Q: What is the starting design, and how does it sit on its target?

The target, a solute-binding protein family 3/N-terminal domain-containing protein from Marinobacter: MVKLRIMLATIMLMVASGSSAALRVIVSSDMAHLVDVEDSKLVGTIGSLYQCVFDHAEEEVVFIRAPLKRGLLEIRKHRADILIPLARSANRDEFAEFGGTLLGADYVFVSKSRLPDNYEKLGLTYGIPREFVGRDLIADPDAIIEEVSDWSQLPPLLQKSRIDVIVVPTLIASKVLAGLEKNLFMKRAGTIPASLYMSSMLEQELQARILEAVQSCSTEK

The starting design, a 94-residue minibinder: SAYPFDFEDLDEALEYLLDLHEMFKEDDPNGEVEGDAEELEEIFEFVKESSENGDLTEDDLEEVAEKLFAILKKYGFSDDEVEAFIIKVFALAR

A model of the two together, with the target as the first chain:
Amino acid sequence: MVKLRIMLATIMLMVASGSSAALRVIVSSDMAHLVDVEDSKLVGTIGSLYQCVFDHAEEEVVFIRAPLKRGLLEIRKHRADILIPLARSANRDEFAEFGGTLLGADYVFVSKSRLPDNYEKLGLTYGIPREFVGRDLIADPDAIIEEVSDWSQLPPLLQKSRIDVIVVPTLIASKVLAGLEKNLFMKRAGTIPASLYMSSMLEQELQARILEAVQSCSTEK
Amino acid sequence: SAYPFDFEDLDEALEYLLDLHEMFKEDDPNGEVEGDAEELEEIFEFVKESSENGDLTEDDLEEVAEKLFAILKKYGFSDDEVEAFIIKVFALAR
Repeated sequence: MVKLRIMLATIMLMVASGSSAALRVIVSSDMAHLVDVEDSKLVGTIGSLYQCVFDHAEEEVVFIRAPLKRGLLEIRKHRADILIPLARSANRDEFAEFGGTLLGADYVFVSKSRLPDNYEKLGLTYGIPREFVGRDLIADPDAIIEEVSDWSQLPPLLQKSRIDVIVVPTLIASKVLAGLEKNLFMKRAGTIPASLYMSSMLEQELQARILEAVQSCSTEK
Repeated sequence: SAYPFDFEDLDEALEYLLDLHEMFKEDDPNGEVEGDAEELEEIFEFVKESSENGDLTEDDLEEVAEKLFAILKKYGFSDDEVEAFIIKVFALAR
């Protein structure tokens, strides 16, 4: 009697589990100030926007917090289905499917002097962290790129005129520049589409539903 | 709720961790992951050889688990994820 009930419960659990594989959605812990996971829900400044996507797609999801580097590897290796939030980049497009534009990520150029109209022809020195998607906003083919390991290394370089321009997301500019004094100039650098990335092995019908959900929830309609 | 690890063998699990190591090493000015690749290779070689010889003791498993725990926490795994990973490694070692 007890052994039979345990065996039946095990069989019923296995059948239920085997018929419905939840989407594994990695939420980058590097972006916890914008979106994070609480009680199996997305929270933070853009959390409701991403929650709209998964609600609209009508898929069961499991949210997993992980560092961006781990999340990118999980997507590349097809061990996770979706990674959020991500700005679009050519490198990421090589191994994963961009989910269409959900929002625009805004960036600024920060300098000690007002940039002249022809600044993109002057071969200025731009400071960025390594692997920063904002590199794509530097249009000057003769620009000198100074890469650093951490945002905190850029303000001293700017102050000493070792770089001419910092490229930084608008949302964190005041935090990154907090230790640097007045008379900084900010110029709009551009907007990079941001959304999710899907594993390239995700079923095409499911990819299409996710793309439709993103379009329905997008701020860029 | 637990993240599934679907490695087919010990070599695949090791390659996964070495790939993670390389990504974290790129931006490691303080040497937080220095030497971890060599330690991972030593851990997996030990497990593989001891499993083939039938020599894995309970003390050996605890030592391996402690070393893997220390390294995996650097990659942002939760305690539950580390436990699941270690259980998977030991299952693959049988």

A: Every structure and effect described here is computed, with no experiment to confirm it. The binder's first helix lays Tyr16, Asp19, Leu20, Met23 and Phe24 along the target's surface from Pro67 to Arg79. Near the binder's N terminus, Tyr3 and Pro4 lean on target Arg24. Binder acids form salt bridges with the target's Arg70, Lys77 and Arg79.

Q: What happens if the binder changes glutamate 49 to aspartate and phenylalanine 77 to leucine?

A: Glu49 has no lasting contact with the target, while Phe77 rests against target Arg70. The pair is expected to reduce affinity, and the variant cannot be placed reliably. Leucine may be a poor replacement for a flat ring against arginine, though aspartate could also weaken the second helix.

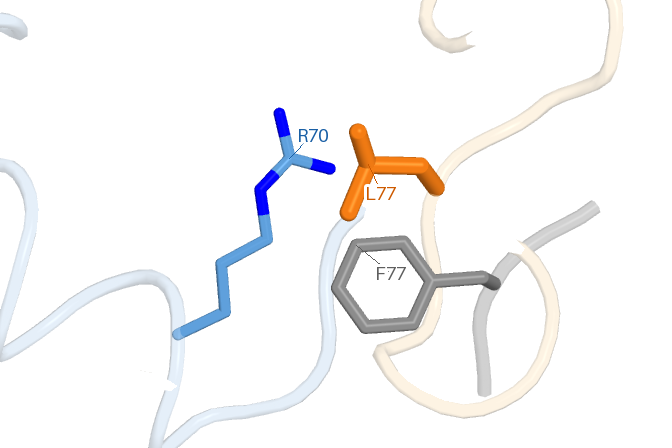
Phenylalanine 77 to leucine beside target Arg70, with the old side chain gray, the new one orange and target residues blue. Dashes in these pictures mark polar contacts in a single prediction; the description keeps to bonds found in a majority of the models.

Q: And glycine 35 to glutamate with isoleucine 43 to leucine?

A: Neither original residue holds a contact with the target. Predicted affinity is essentially unchanged. The new residues also stay clear, but the binder shifts: its Leu61, Ala65 and Ile86 meet target Leu8, Leu4 and Met7, while Tyr3 loses a hydrogen bond to the backbone of target Arg79. These changes may cancel, and the starting design is retained.

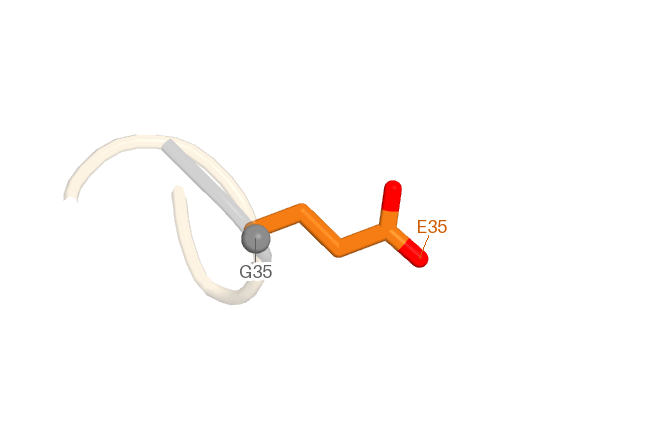
Glycine 35 to glutamate, with the old binder laid onto the new pose and no target residue close enough to draw.

Q: How about tyrosine 16 to histidine and phenylalanine 77 to glutamine?

A: Tyr16 lies against target Leu73, Glu74 and Arg79 and hydrogen-bonds to Glu74, while Phe77 covers target Arg70. Affinity is expected to fall. No dependable binding position emerges, perhaps because two large rings give way to smaller, more polar groups.

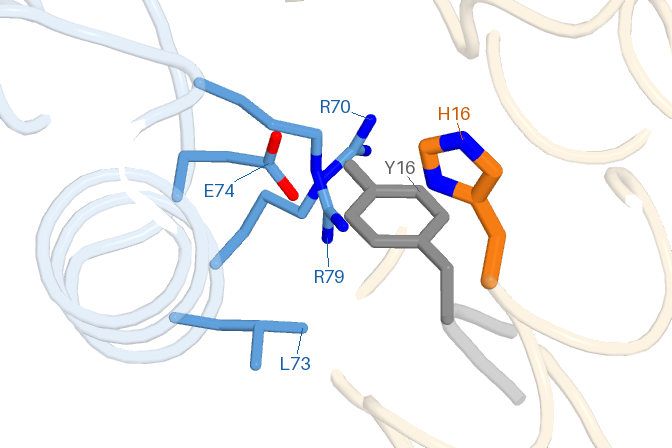
Tyrosine 16 to histidine near target Leu73, Glu74 and Arg79.

Q: What about leucine 20 to valine, glycine 76 to asparagine and phenylalanine 77 to arginine?

A: All three sit by target Arg70. Leu20 also meets target Leu73, and Gly76 only grazes Arg70 and Pro67. The combination is expected to reduce affinity sharply, leaving the placement uncertain. Valine has a shorter reach, and the new arginine could repel the target's.

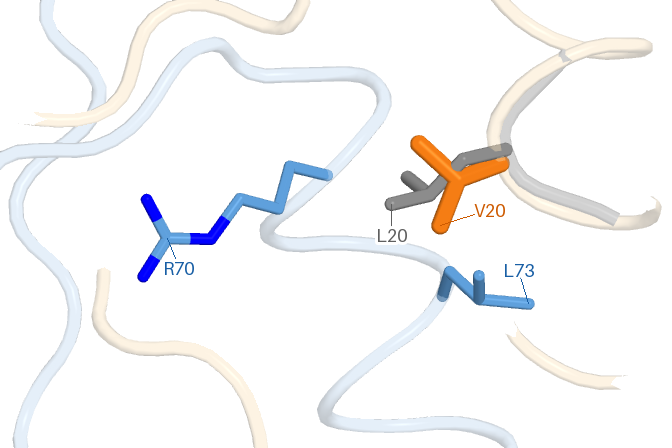
Leucine 20 to valine near target Arg70 and Leu73, with the variant laid onto the earlier pose.

Q: Suppose the substitutions are tyrosine 16 to tryptophan and phenylalanine 24 to proline?

A: Tyr16 spans target Leu73, Glu74 and Arg79, and Phe24 contacts target Pro67 and Lys69. A large loss of affinity is expected, with no clear docking arrangement. Proline removes a ring and may distort the first helix, while tryptophan may be too bulky.

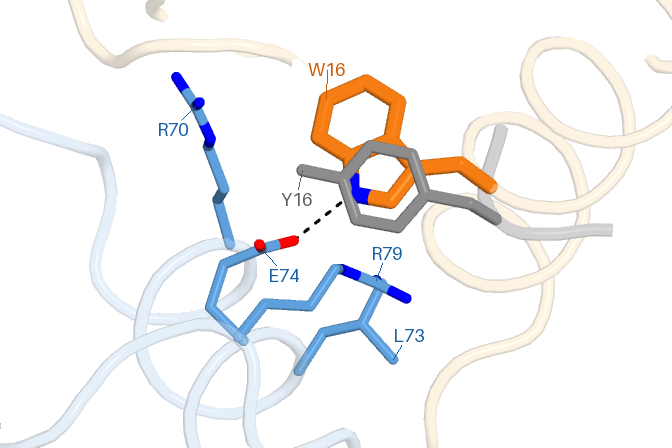
Tyrosine 16 to tryptophan among target Arg70, Leu73, Glu74 and Arg79.

Q: What comes of glutamate 12 to tryptophan, tyrosine 16 to phenylalanine and glutamate 26 to proline?

A: Glu12 forms a salt bridge with target Arg79, Tyr16 hydrogen-bonds to target Glu74, and Glu26 sits near the like charge of target Glu131. Together the substitutions are expected to enhance affinity greatly, making this the best design so far.

Trp12 just brushes Arg79, Phe16 keeps the ring's packing without the hydrogen bond, and Pro26 lightly touches target Arg130 and Ser149. As the binder shifts, Asp27 gains contact with target Lys69 and Met23 leaves target Leu73. Removing a repulsion and stiffening the loop could both help, but no substitution can be credited alone.

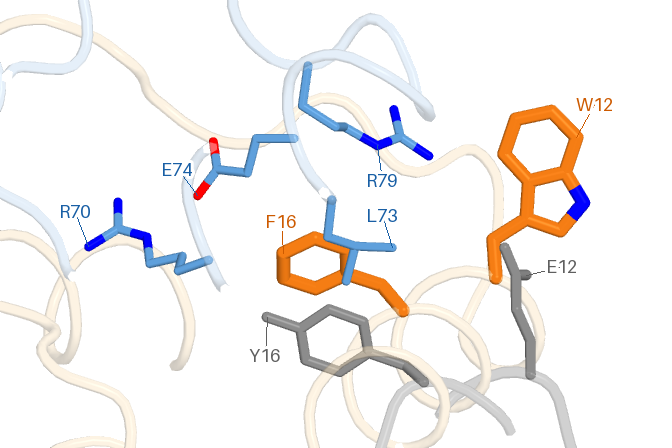
Tyrosine 16 to phenylalanine and glutamate 12 to tryptophan near target Leu73, Glu74 and Arg79.

Q: From that design, what about methionine 23 to tryptophan, phenylalanine 77 to aspartate and glutamate 83 to lysine?

A: Met23 lies against target Lys69, with a backbone hydrogen bond to it. Phe77 meets target Arg70, and Glu83 target Met7. Expected affinity drops steeply, and the model cannot settle on a position. Tryptophan may crowd the site, and lysine adds positive charge toward an already basic surface.

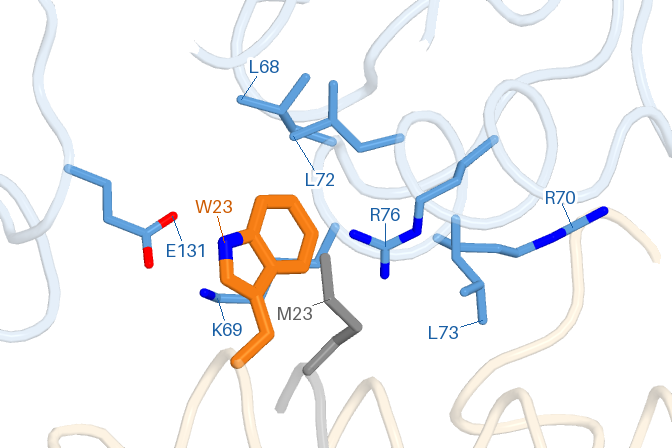
Methionine 23 to tryptophan near target Lys69, Leu72 and Leu73, with the variant laid onto the earlier pose.

Q: And tyrosine 3 to leucine, glutamate 58 to valine and phenylalanine 77 to methionine?

A: In this design Tyr3 only skims target Arg24, Glu58 has no regular partner, and Phe77 rests on target Arg70. These substitutions are expected to reduce affinity substantially. The binding geometry becomes doubtful, possibly through loss of the ring at 77 or valine's weaker preference for helices.

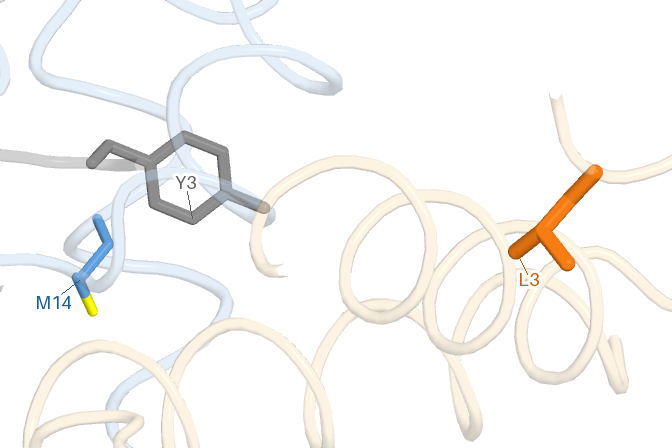
Tyrosine 3 to leucine with target Met14, the variant laid onto the earlier pose.

Q: How does tryptophan 12 to glutamate fare with isoleucine 86 to valine?

A: Trp12 has only a glancing contact with target Arg79, and Ile86 has no consistent one. This pair is expected to enhance affinity, and it is carried forward as the best design so far. Glu12 restores the salt bridge to Arg79, and Val86 settles against target Met7. Either could contribute, and the earlier gain apparently does not depend on tryptophan.

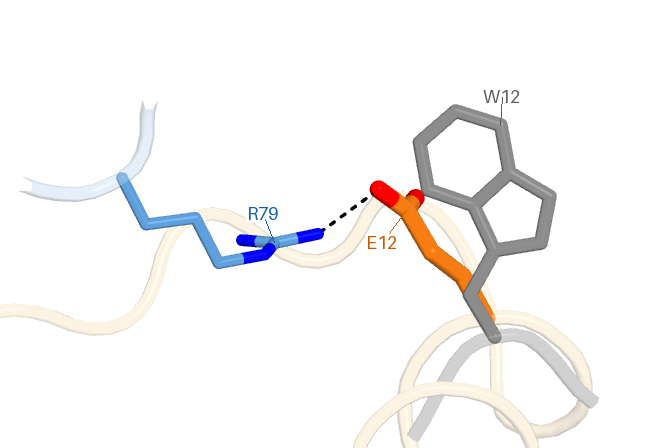
Tryptophan 12 to glutamate beside target Arg79.

Q: What about phenylalanine 7 to tyrosine, glutamate 81 to phenylalanine and glutamate 83 to isoleucine?

A: Phe7 leans on target Arg79, Glu81 pairs with target Arg70, and Glu83 touches target Met7. The expected result is much lower affinity, without a trustworthy placement. Losing two acids, one of them in a salt bridge, probably makes the binder a poorer match for this positively charged face.

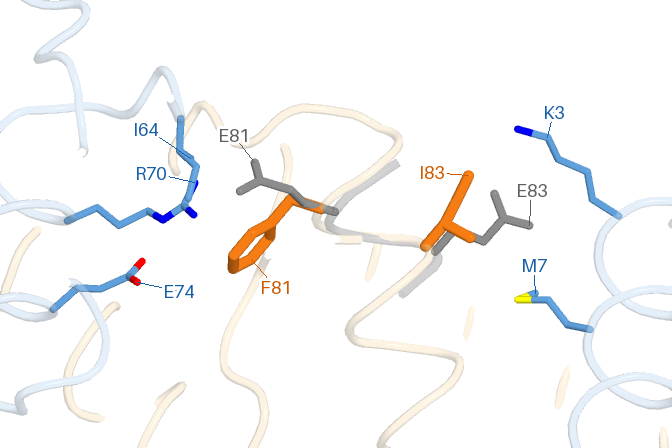
Glutamate 81 to phenylalanine and glutamate 83 to isoleucine near target Arg70 and Met7, with the variant laid onto the earlier pose.

Q: And glutamate 12 to tyrosine with phenylalanine 24 to tryptophan?

A: Glu12 pairs with target Arg79, and Phe24 fits against target Pro67 and Lys69. Affinity is expected to decline markedly, and where the variant sits is unclear. Since an earlier design tolerates an aromatic residue at 12, crowding at 24 is a reasonable suspicion.

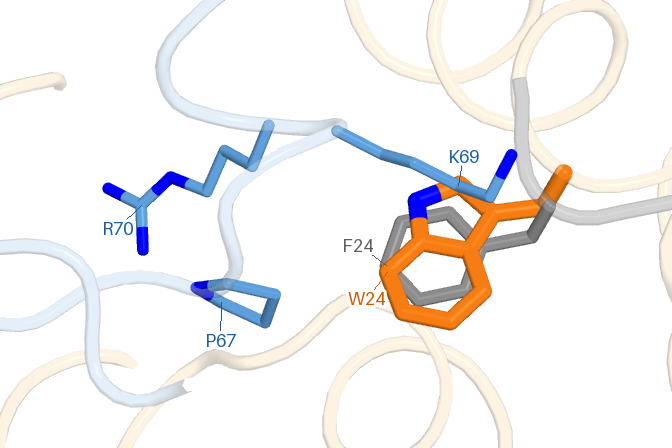
Phenylalanine 24 to tryptophan beside target Pro67, Lys69 and Arg70.

Q: What follows from glutamate 12 to methionine and phenylalanine 16 to asparagine?

A: Both original residues meet target Arg79, and Phe16 also covers target Leu73 and Glu74. This variant is expected to reduce affinity severely and has no well-defined bound position. The salt bridge is no longer possible, and small, polar asparagine probably cannot replace the ring's broad contact.

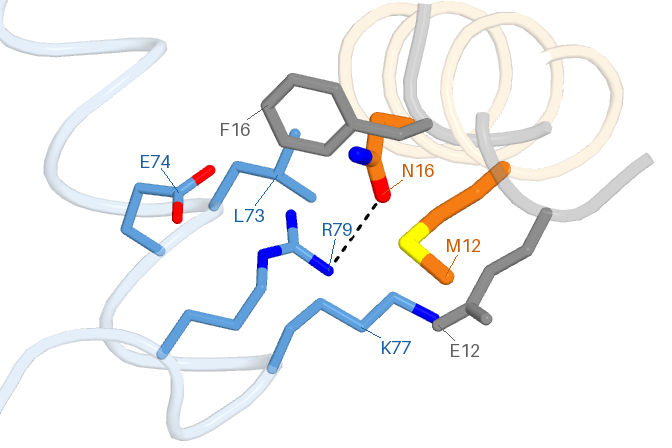
Phenylalanine 16 to asparagine and glutamate 12 to methionine near target Leu73, Glu74 and Arg79.

Q: How about phenylalanine 24 to histidine and glutamate 58 to arginine?

A: Phe24 contacts target Pro67 and Lys69, and Glu58 now has a salt bridge to target Arg5. A steep reduction in affinity is expected, and the docking is unresolved. Histidine offers less nonpolar surface, while arginine could turn an attraction into a repulsion.

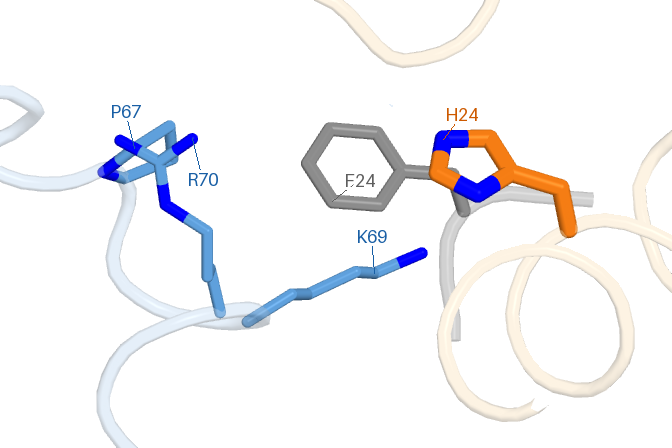
Phenylalanine 24 to histidine near target Pro67, Lys69 and Arg70.

Q: And glycine 35 to aspartate with alanine 70 to glutamate?

A: Neither Gly35 nor Ala70 keeps contact with the target. The pair is expected to reduce affinity greatly. The new acids find no steady partners either, but the binder moves and Asp27 stops packing against target Lys69. The contacts do little to explain so large a loss.

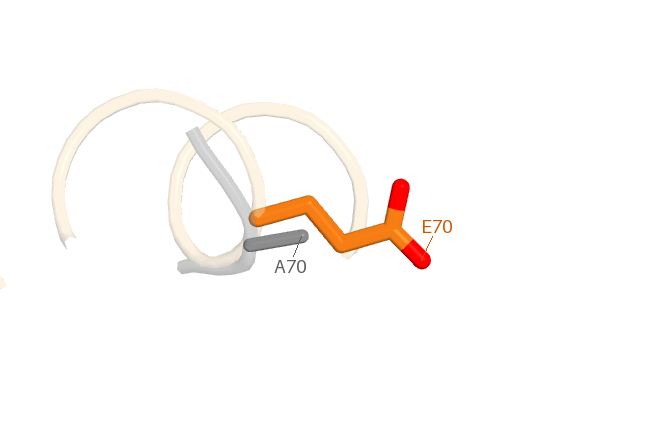
Alanine 70 to glutamate, with no target residue near enough to draw.

Q: What about proline 4 to lysine, aspartate 19 to glutamate and aspartate 27 to alanine?

A: Pro4 rests on target Arg24. Asp19 touches target Leu73 and pairs with Lys77, while Asp27 touches target Ser149 and bridges Lys69 and Arg130. Expected affinity is far lower, with no convincing arrangement of the complex. Alanine cannot make either salt bridge, and the new lysine may repel Arg24.

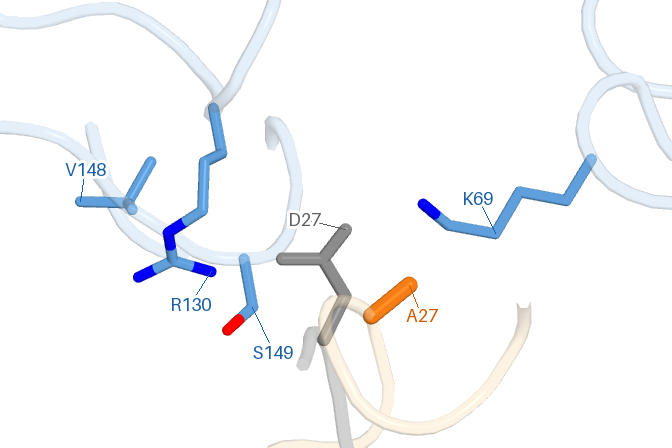
Aspartate 27 to alanine near target Lys69, Arg130 and Ser149, with the variant laid onto the earlier pose.

Q: Suppose the changes are tyrosine 3 to glutamate, tyrosine 75 to glutamate and phenylalanine 77 to tryptophan?

A: Tyr3 here contacts target Arg24, Ile64 and Glu74, hydrogen-bonding to the last. Tyr75 grazes target Pro67 and Arg70, and Phe77 lies on Arg70. The trio is expected to reduce affinity considerably, and its position is in doubt. Glutamate at 3 gives up ring packing and may repel Glu74.

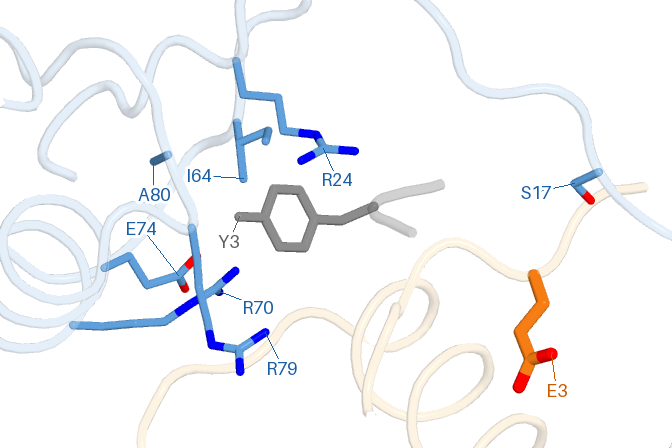
Tyrosine 3 to glutamate near target Arg24, Ile64 and Glu74, with the variant laid onto the earlier pose.

Q: How do phenylalanine 16 to tyrosine and alanine 91 to serine do?

A: Phe16 sits against target Leu73, Glu74 and Arg79, and Ala91 faintly touches target Ile11. The expected effect is a large drop in affinity. Tyr16 keeps the packing and regains its hydrogen bond to Glu74, while Ser91 makes no lasting contact. Burying a hydroxyl might cost more than the bond repays, but serine could also be responsible.

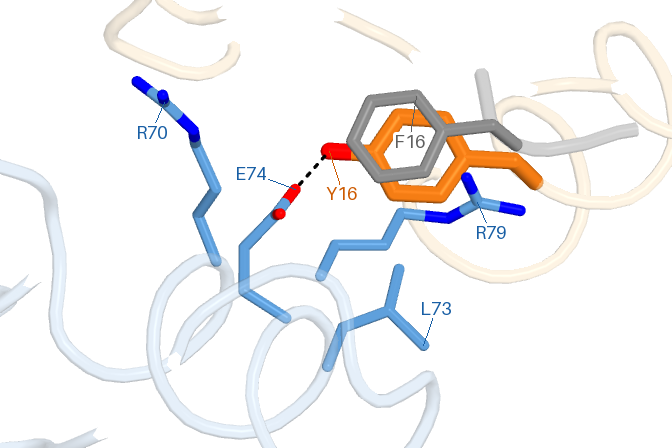
Phenylalanine 16 to tyrosine beside target Leu73, Glu74 and Arg79.

Q: And aspartate 6 to glutamate with leucine 20 to asparagine?

A: Asp6 forms a salt bridge with target Arg79, and Leu20 nestles against target Arg70 and Leu73. Affinity is expected to fall a long way, and no reliable placement remains. Glutamate preserves the charge, so putting polar asparagine into a nonpolar contact seems the likelier cause.

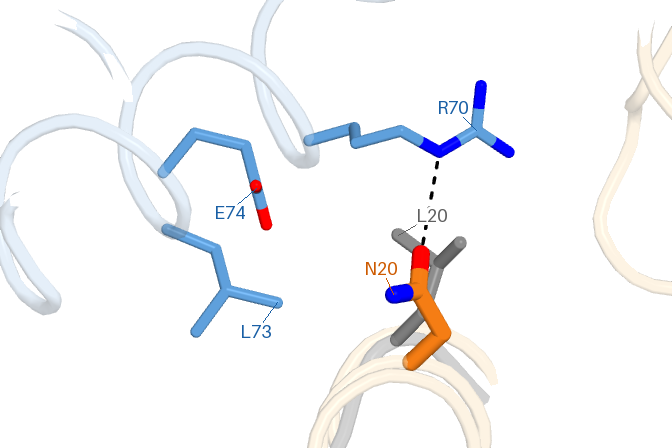
Leucine 20 to asparagine near target Arg70, Leu73 and Glu74.

Q: Which design is best overall?

A: It carries tyrosine 16 to phenylalanine, glutamate 26 to proline and isoleucine 86 to valine. Its interface is predicted with confidence, and its expected affinity is far above that of the starting design.

Its sequence: SAYPFDFEDLDEALEFLLDLHEMFKPDDPNGEVEGDAEELEEIFEFVKESSENGDLTEDDLEEVAEKLFAILKKYGFSDDEVEAFVIKVFALAR

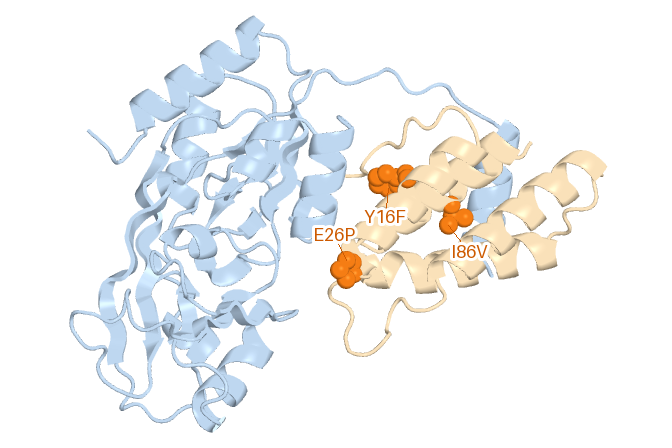
The final complex, with the target pale blue, the binder pale orange and side chains that differ from the start as orange spheres.

Q: What does this target want from a binder?

A: The predictions favor nonpolar side chains along the target's Pro67 to Arg79 stretch: the binder's Phe16, Leu20, Met23 and Phe24, supported by Tyr3, Phe7 and Phe77. They also favor acids facing its positive charges, with binder Asp6 and Glu12 at target Arg79, Asp19 at Lys77, Asp27 at Lys69 and Arg130, Glu58 at Arg5, and Glu81 at Arg70. Binder Pro26 avoids placing an acid near target Glu131, and Val86 and Ile87 cover target Met7.

The predictions disfavor variants that replace Phe77, resize or add polarity to the first helix's nonpolar contacts, or add positive charge facing the target. Because the substitutions come in groups, these patterns are firmer than any verdict on a single residue.